A nanobody against a phosphopantetheine-binding protein from Bacillota

The binder covered a helical face of this phosphopantetheine-binding protein and the loop beside it, where exposed hydrophobic side chains lay among acidic ones. All structures and outcomes here were computed, with each verdict taken from a predicted interface and none from an experiment.

Target sequence: MKMQRETIRQKVQEIAGKLFINTEPLEGAPDNFVHTYRMTSIDVLEFLLAIESEYEFEFEDDCLNENTLTDLNLLLNLIEAALKKRIVL

Starting nanobody: QVQLVESGGGLVQPRGSLRLSCAASGFDISDYIMSWYRQAPGKEREMVSTILVSRNIINYSDSVKGRFTISRDNAKNTVYLHMNSLKPEDTAVYYCNARYQNENPWGQGTQVTVSS

Here is the predicted structure of the unmutated complex.
């Protein structure tokens, strides 16, 4: 789990960097993507949808908002939980 | 060919109503974040409303909340903006936008003019 969690953290940060390549990251709150990339509500949805696509799952609807992205531990916990429930086809 | 075509703009009196339409072709709106933006003369383009069509998750700017309603008809591949209680400050060109990852098509815009 420790190595998988670190891999997920790196991938999520990579996705954000690609989506917001034209936005210089702000310092001061490294665990808060909304702050780091000055994310609008549309940016939040785009990023969460990109994570869904990467890992082939859907967040609960009430998680599709900025609160999911202001705390990296919360986000990683949600992704890890979804991966344990992943349906293999 | 991806295309967005807005319609329904016009001249309206204050407190009037309009319905804007955005007809999409070349893609299925159900896979997209669909948005309305507007741009008044001399101002930057600003978000008015968004909808994540597949999940029906809707956002409004504070300036239009309670007066405007975004909706869609998936069978017609069309998004609507129902504008009520219009004010002179709502005068702008209204643009439809679709976003899904790296795709970001825009329509050509439709003029809304609210005159006293």
């Amino acid at each position: 789990m420790k190595m998988q969690r670190e891999t997920i953290r790196q991938k999520v940060q990579e996705i954000a960097g690609k989506l917001f390549i034209n936005t210089e990251p702000l310092e001061g709150a490294p665990d808060n993507f909304v702050h780091t990339y000055r994310m609008t509500s549309i940016d939040v949805l785009e990023f969460l949808l990109a994570i869904e696509s990467e890992y082939e799952f859907e967040f609960e609807d009430d998680c599709l908002n900025e609160n999911t992205l202001t705390d990296l531990n919360l986000l990683l916990n949600l992704i890890e939980a979804a991966l344990k429930k992943r349906i293999v086809l | 060919q991806v295309q967005l075509v807005e319609s329904g703009g016009g001249l309206v009196q204050p407190r009037g109503s309009l319905r804007l339409s955005c007809a999409a072709s070349g893609f299925d709106i159900s896979d997209y974040i669909m948005s309305w933006y507007r741009q008044a003369p001399g101002k930057e383009r600003e978000m008015v409303s968004t909808i994540l069509v597949s999940r029906n998750i809707i956002n409004y700017s504070d300036s239009v909340k309670g007066r405007f309603t975004i909706s869609r008809d998936n069978a017609k591949n069309t998004v609507y903006l129902h504008m009520n209680s219009l004010k002179p400050e709502d005068t702008a060109v209204y643009y439809c936008n679709a976003r899904y990852q790296n795709e970001n098509p825009w329509g050509q815009g439709t003029q809304v003019t609210v005159s006293s």

Numbering is sequential along each chain, not by an antibody scheme. The target's helical face presented Ile42, Leu45 and Leu49, bordered by Ser41, Asp43, Glu46 and Glu52, and its loop ran from Glu58 through Asp61 to Leu64. The starting binder met this surface with Ile33 in CDR1, framework Tyr37, Thr50, Leu52, Arg55 and Ile57 in CDR2, and Arg99 in CDR3. Every substitution was made in the binder and compared with the best design so far.

Trial 1. Gln101→Arg in CDR3 left the prediction essentially unchanged and was not kept. Both side chains only grazed the target's Glu46 and Ser53, so the added positive charge found no salt bridge.

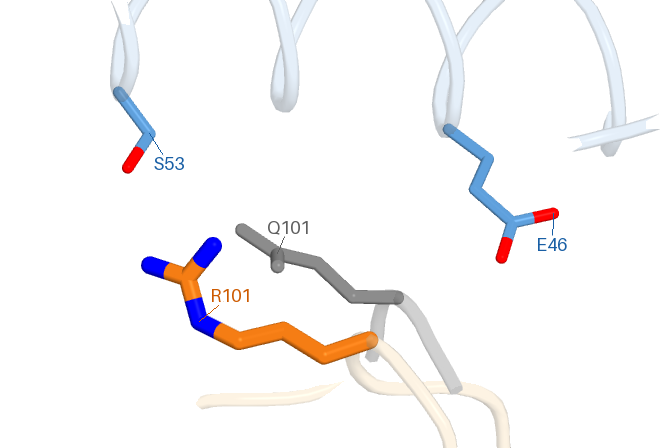
Gln101→Arg near Glu46 and Ser53, with the old side chain gray, the new one orange and the target's residues blue. Throughout, dashed lines are the polar contacts of just the one model drawn; the text counts only contacts that most of the models share.

Trial 2. Ile57→Val with Asn59→Lys, both in CDR2, was computed to be neutral, and neither was retained. The shorter valine loosened its contact with the target's Leu64. Lys59, whose predecessor had hardly reached the target, packed against Leu45 and hydrogen-bonded to the Leu64 backbone, while binder Arg55 gained contact with target Glu58. These additions brought no net benefit.

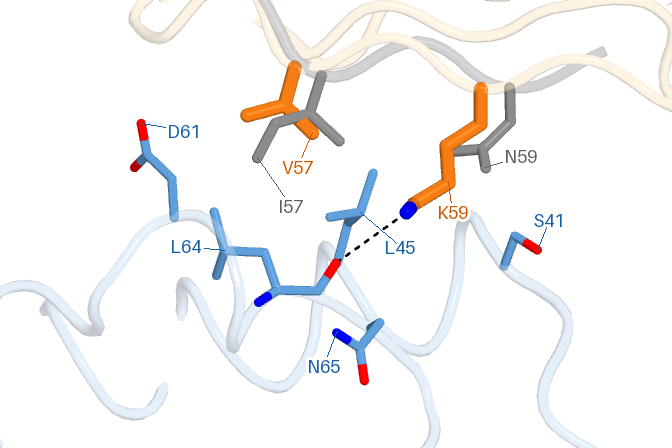
Ile57→Val and Asn59→Lys with the target's Ser41, Leu45, Asp61 and Leu64.

Trial 3. Thr50→His in CDR2 gave a large predicted gain and was carried forward. Threonine had packed only on the target's Ile42. Histidine kept that contact and also rested against Ser41 and hydrogen-bonded to it, while binder Ile57 picked up target Asp61. A ring with polar nitrogens probably suited this junction of a hydroxyl and a hydrocarbon side chain.

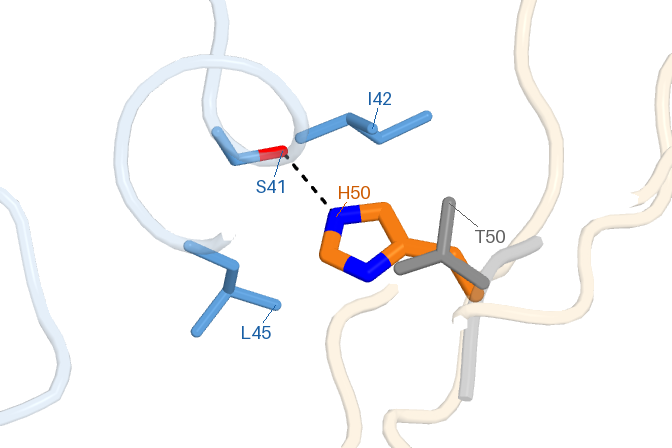
Thr50→His with the target's Ser41, Ile42 and Leu45.

Trial 4. Arg99→Asp in CDR3 was strongly disfavored by the calculation. Arginine had formed salt bridges with the target's Asp43 and Glu46. Aspartate still touched Ile42 but brought a negative charge close to Glu46, likely turning attraction into repulsion.

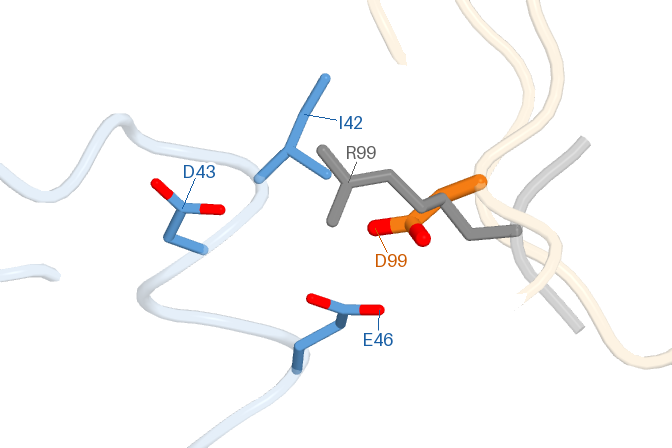
Arg99→Asp with the target's Ile42, Asp43 and Glu46.

Trial 5. Ile33→Met in CDR1 produced a large predicted loss. Isoleucine had sat against the target's Ile42 and Leu45, whereas the methionine variant could not be placed reliably. Both side chains are hydrophobic, so the compact, branched shape may have mattered.

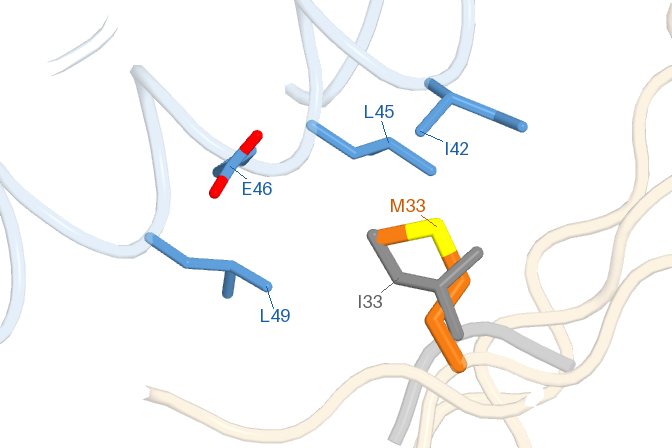
Ile33→Met with the target's Ile42, Leu45, Glu46 and Leu49.

Trial 6. Ile57→Arg was computed to be highly unfavorable. Isoleucine had packed against the target's Asp61 and Leu64, and with arginine the binding geometry became uncertain. Despite the nearby acids, a long charged side chain seemed a poor replacement for a nonpolar contact.

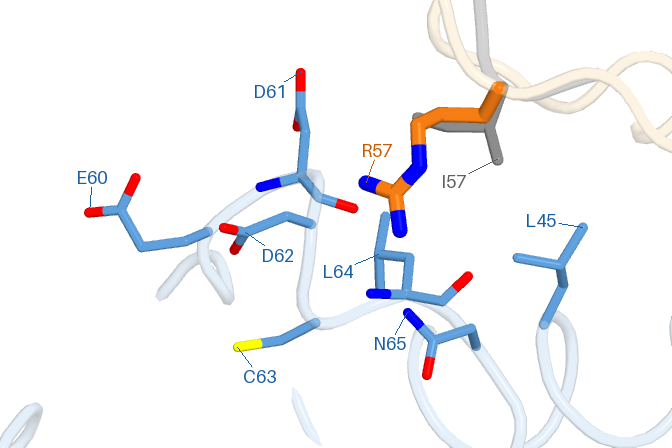
Ile57→Arg, overlaid on the earlier pose, with the target's loop from Glu60 to Asn65.

Trial 7. Ser35→Val in CDR1 was favored by the calculation and joined His50 in the best design so far. Serine had only brushed the target's Ile42, and valine packed against it. Binder Ile33 lost its own Ile42 contact, and Arg99 its salt bridge to target Asp43, but the new hydrophobic fit apparently outweighed both.

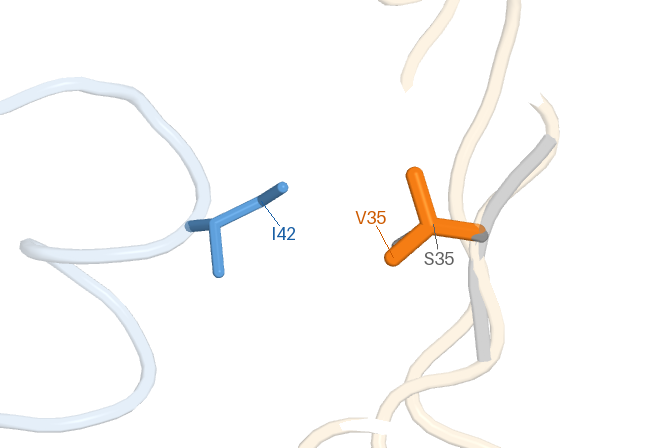
Ser35→Val with the target's Ile42.

Trial 8. Ile57→Val, this time alone, made no appreciable difference to the prediction, and isoleucine stayed. Valine gave up the target's Asp61 but still packed on Leu64, suggesting that Leu64 was the more important partner.

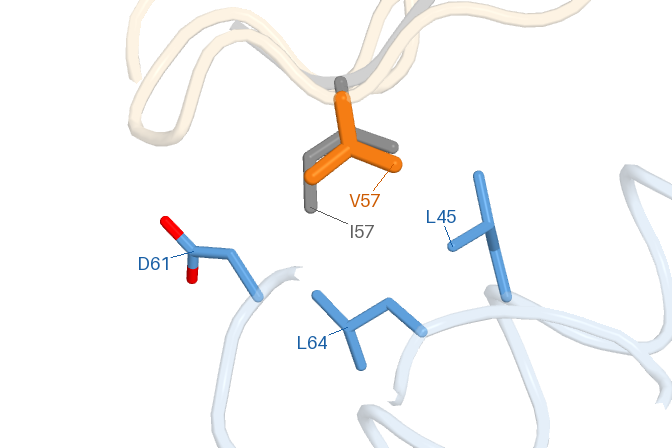
Ile57→Val with the target's Leu45, Asp61 and Leu64.

Trial 9. Ile33→Thr with Arg55→Leu brought a large predicted loss. Ile33 had covered the target's Leu45. Arg55 had formed salt bridges with Glu52 and Asp61, hydrogen-bonded to the Phe59 backbone and lain against Glu58 and Leu64. No dependable pose remained, and either the added polarity at 33 or the lost charge at 55 could have been responsible.

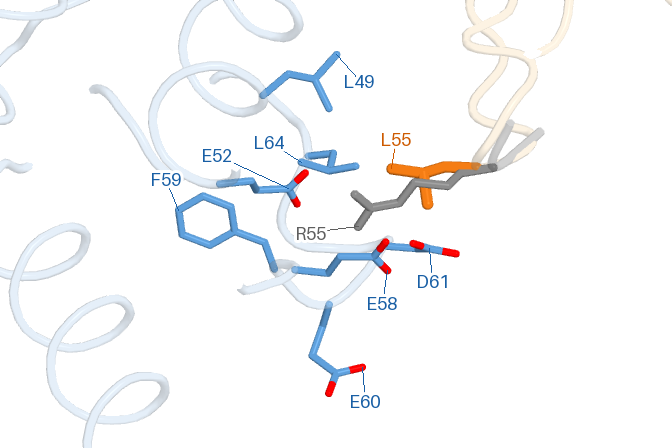
Arg55→Leu, overlaid on the earlier pose, with the target's Glu52, Glu58, Phe59, Asp61 and Leu64.

Trial 10. Val35→Ser with Gln101→Met was computed to be unfavorable. Serine again scarcely reached the target's Ile42, and methionine only skimmed Glu46, where glutamine had made no lasting contact. Binder Ile33 and Tyr37 regained Ile42, and Arg99 regained target Asp43, without making up the difference. Trial 7 pointed to the missing valine as the likelier cause, though this pair did not isolate it.

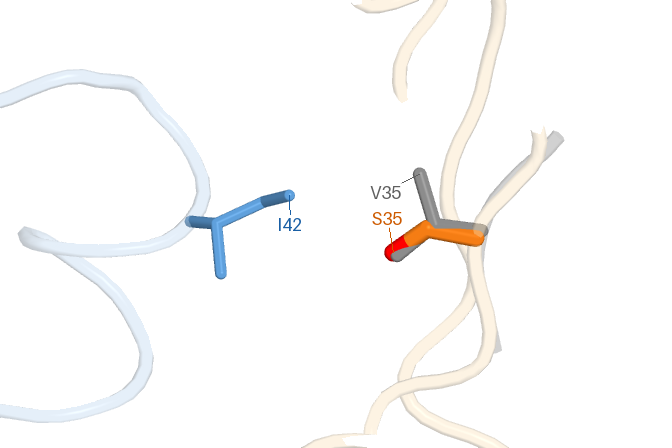
Val35→Ser with the target's Ile42.

Trial 11. Ile33→Leu with Arg99→Ser resulted in a predicted loss. Leucine kept the target's Leu45 and added Ile42. Serine exchanged the Glu46 salt bridge for a hydrogen bond and no longer packed on Ile42. The contacts cast more suspicion on serine, but the separate effects were unresolved.

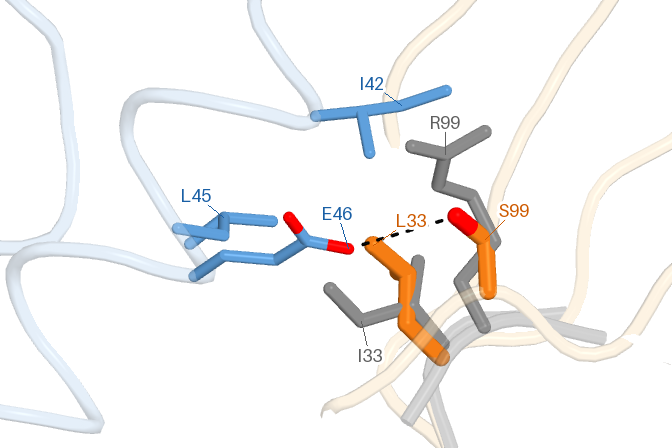
Ile33→Leu and Arg99→Ser with the target's Ile42, Leu45 and Glu46.

Trial 12. Leu52→Gly in CDR2 was heavily disfavored by the calculation. Leucine had rested on the target's Leu49, and without that side chain the binder had no well-defined placement. Glycine presumably uncovered the hydrophobic patch and may also have loosened the loop.

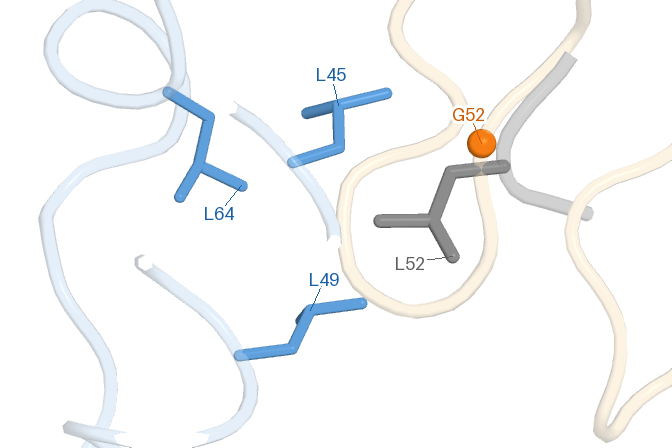
Leu52→Gly, overlaid on the earlier pose, with the target's Leu45, Leu49 and Leu64.

Trial 13. His50→Gln with Leu52→Arg led to a large predicted loss and an unreliable pose. The pair removed the ring that met the target's Ser41 and Ile42, and put a charge where leucine had met Leu49. Either change might have been enough.

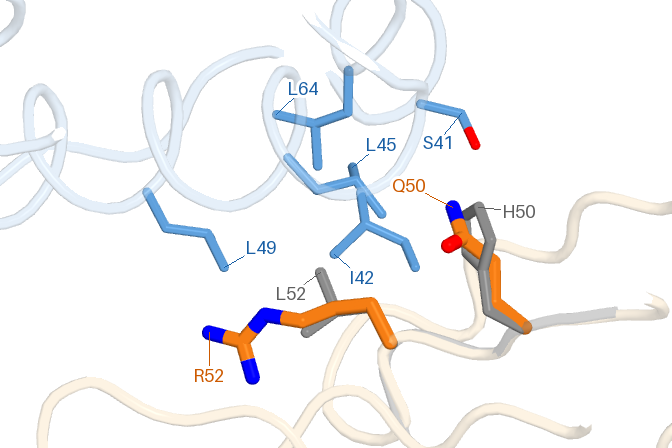
His50→Gln and Leu52→Arg, overlaid on the earlier pose, with the target's Ser41, Ile42, Leu45 and Leu49.

Trial 14. Arg99→His came out about even in the calculation, so arginine was retained. Histidine kept the packing on the target's Ile42 and, in place of the salt bridge, lay against Glu46 and hydrogen-bonded to it. A full positive charge thus seemed dispensable when the side chain could both pack and donate a hydrogen bond.

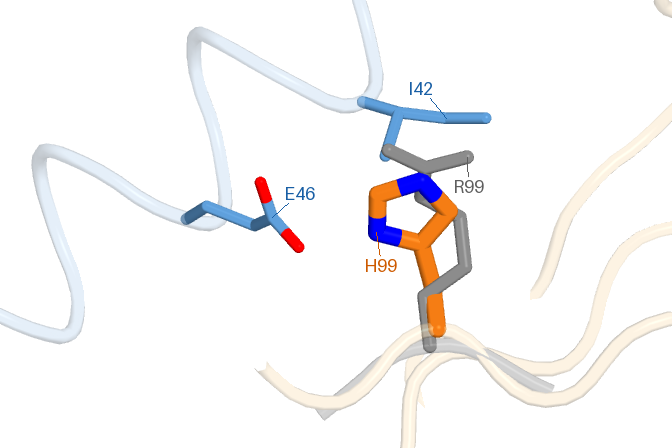
Arg99→His with the target's Ile42 and Glu46.

Trial 15. Ile57→Thr was computed to be very unfavorable. The binder shifted, leaving threonine away from the target's Asp61 and Leu64 and only just touching Glu46, while Arg99 lost target Ile42. Since the similarly sized valine had been tolerated, polarity was the probable problem.

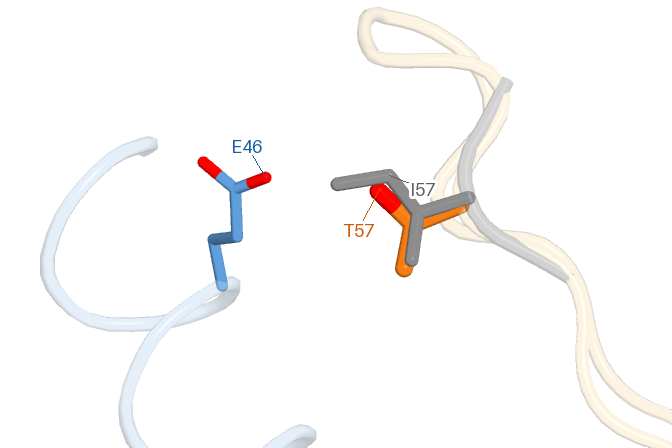
Ile57→Thr near the target's Glu46, with the old binder overlaid on the new pose.

Trial 16. His50→Thr, a return to the starting residue, caused a large predicted loss. Threonine still met the target's Ile42 but neither packed on Ser41 nor hydrogen-bonded to it. This mirrored trial 3, now with Val35 present, and supported the value of reaching Ser41.

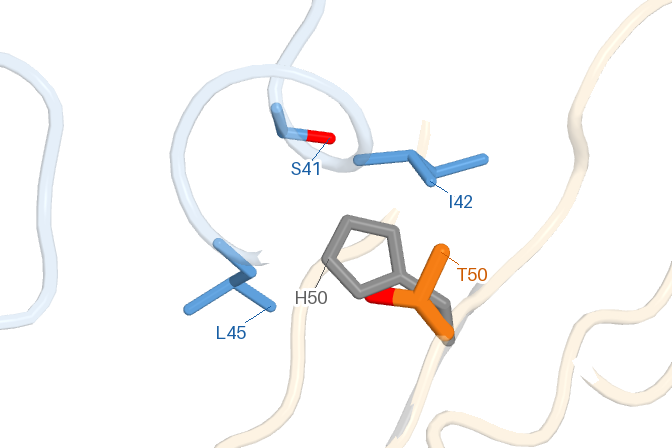
His50→Thr with the target's Ser41, Ile42 and Leu45.

Trial 17. Arg55→Phe was strongly disfavored by the calculation, and no trustworthy pose emerged. A phenyl ring offered bulk but could replace neither arginine's salt bridges to the target's Glu52 and Asp61 nor its hydrogen bond to the Phe59 backbone.

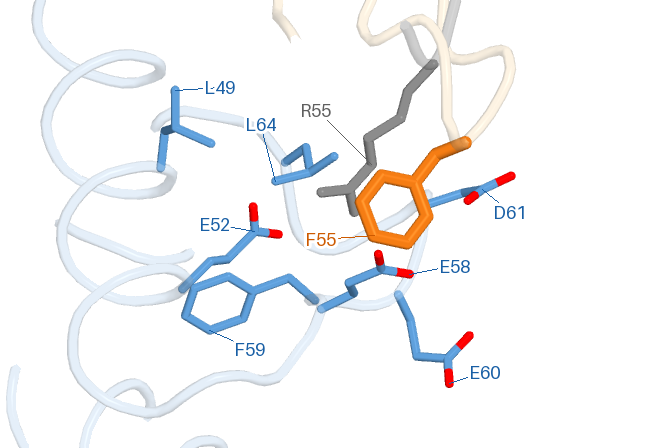
Arg55→Phe with the target's Glu52, Glu58, Phe59, Asp61 and Leu64.

Trial 18. Arg55→Tyr also gave a large predicted loss, with the binder's position again uncertain. Adding a hydroxyl to the ring did not compensate, which suggested that the site between the target's Glu52 and Asp61 needed arginine's charge or flexible reach.

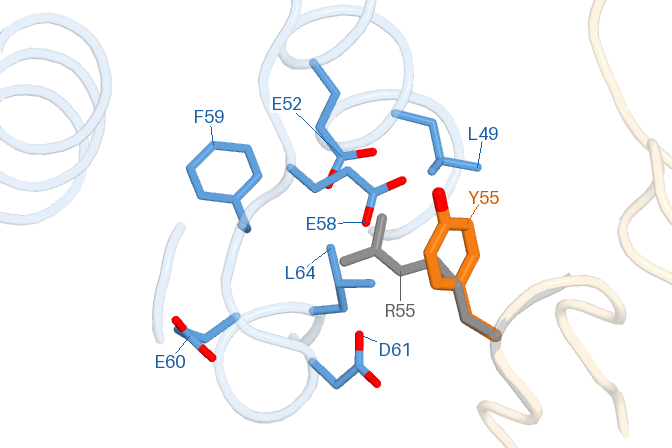
Arg55→Tyr, overlaid on the earlier pose, with the target's Glu52, Glu58, Phe59, Asp61 and Leu64.

Trial 19. Asn56→Gly in CDR2 with Tyr100→Asn in CDR3 yielded a predicted gain, and both were kept. Neither position touched the target consistently before or after, so direct contacts did not explain the result. Each adjoined an interface arginine and might have altered its loop, but neither could be credited alone.

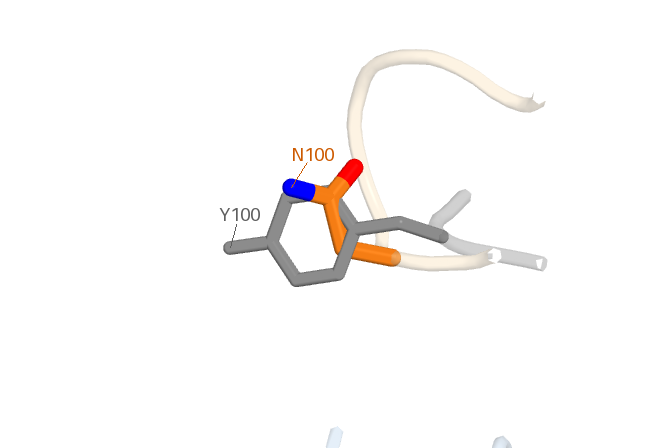
Tyr100→Asn, with no target residue close enough to be drawn.

The best design overall carried Ser35→Val, Thr50→His, Asn56→Gly and Tyr100→Asn. It showed a large predicted gain over the start, and its interface was modelled with confidence.

Final nanobody: QVQLVESGGGLVQPRGSLRLSCAASGFDISDYIMVWYRQAPGKEREMVSHILVSRGIINYSDSVKGRFTISRDNAKNTVYLHMNSLKPEDTAVYYCNARNQNENPWGQGTQVTVSS

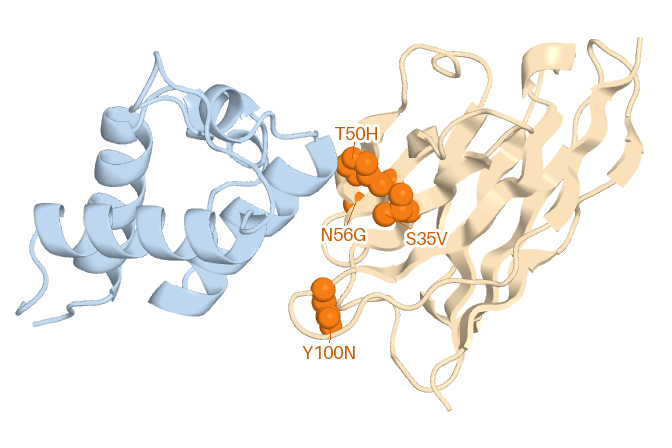
The whole final complex, with the target pale blue, the binder pale orange and the side chains that differ from the start as orange spheres.

The predictions favored a binder that covered the target's hydrophobic residues with aliphatic side chains: Val35 on Ile42, Ile33 on Leu45 and Leu49, Leu52 on Leu49, and isoleucine or valine at 57 on Leu64. Around that patch they favored specific polar partners. Binder His50 packed on target Ile42 while hydrogen-bonding to Ser41, and binder Arg55 joined Glu52, Asp61 and the Phe59 backbone. Position 99 accepted arginine or histidine, each able to pack on the target's Ile42 and engage Glu46. Binder Gln101 ended against target Ala50 but had shown little sign of carrying the interface.

The calculations argued against an acid at binder position 99, aromatic replacements for Arg55, threonine or arginine at 57, methionine at 33, glycine at 52, and a return to Ser35 or Thr50. Although the surface was acidic, added positive charge was not favored in itself, and arginine appeared to help only where it could pair directly with the target's carboxylates.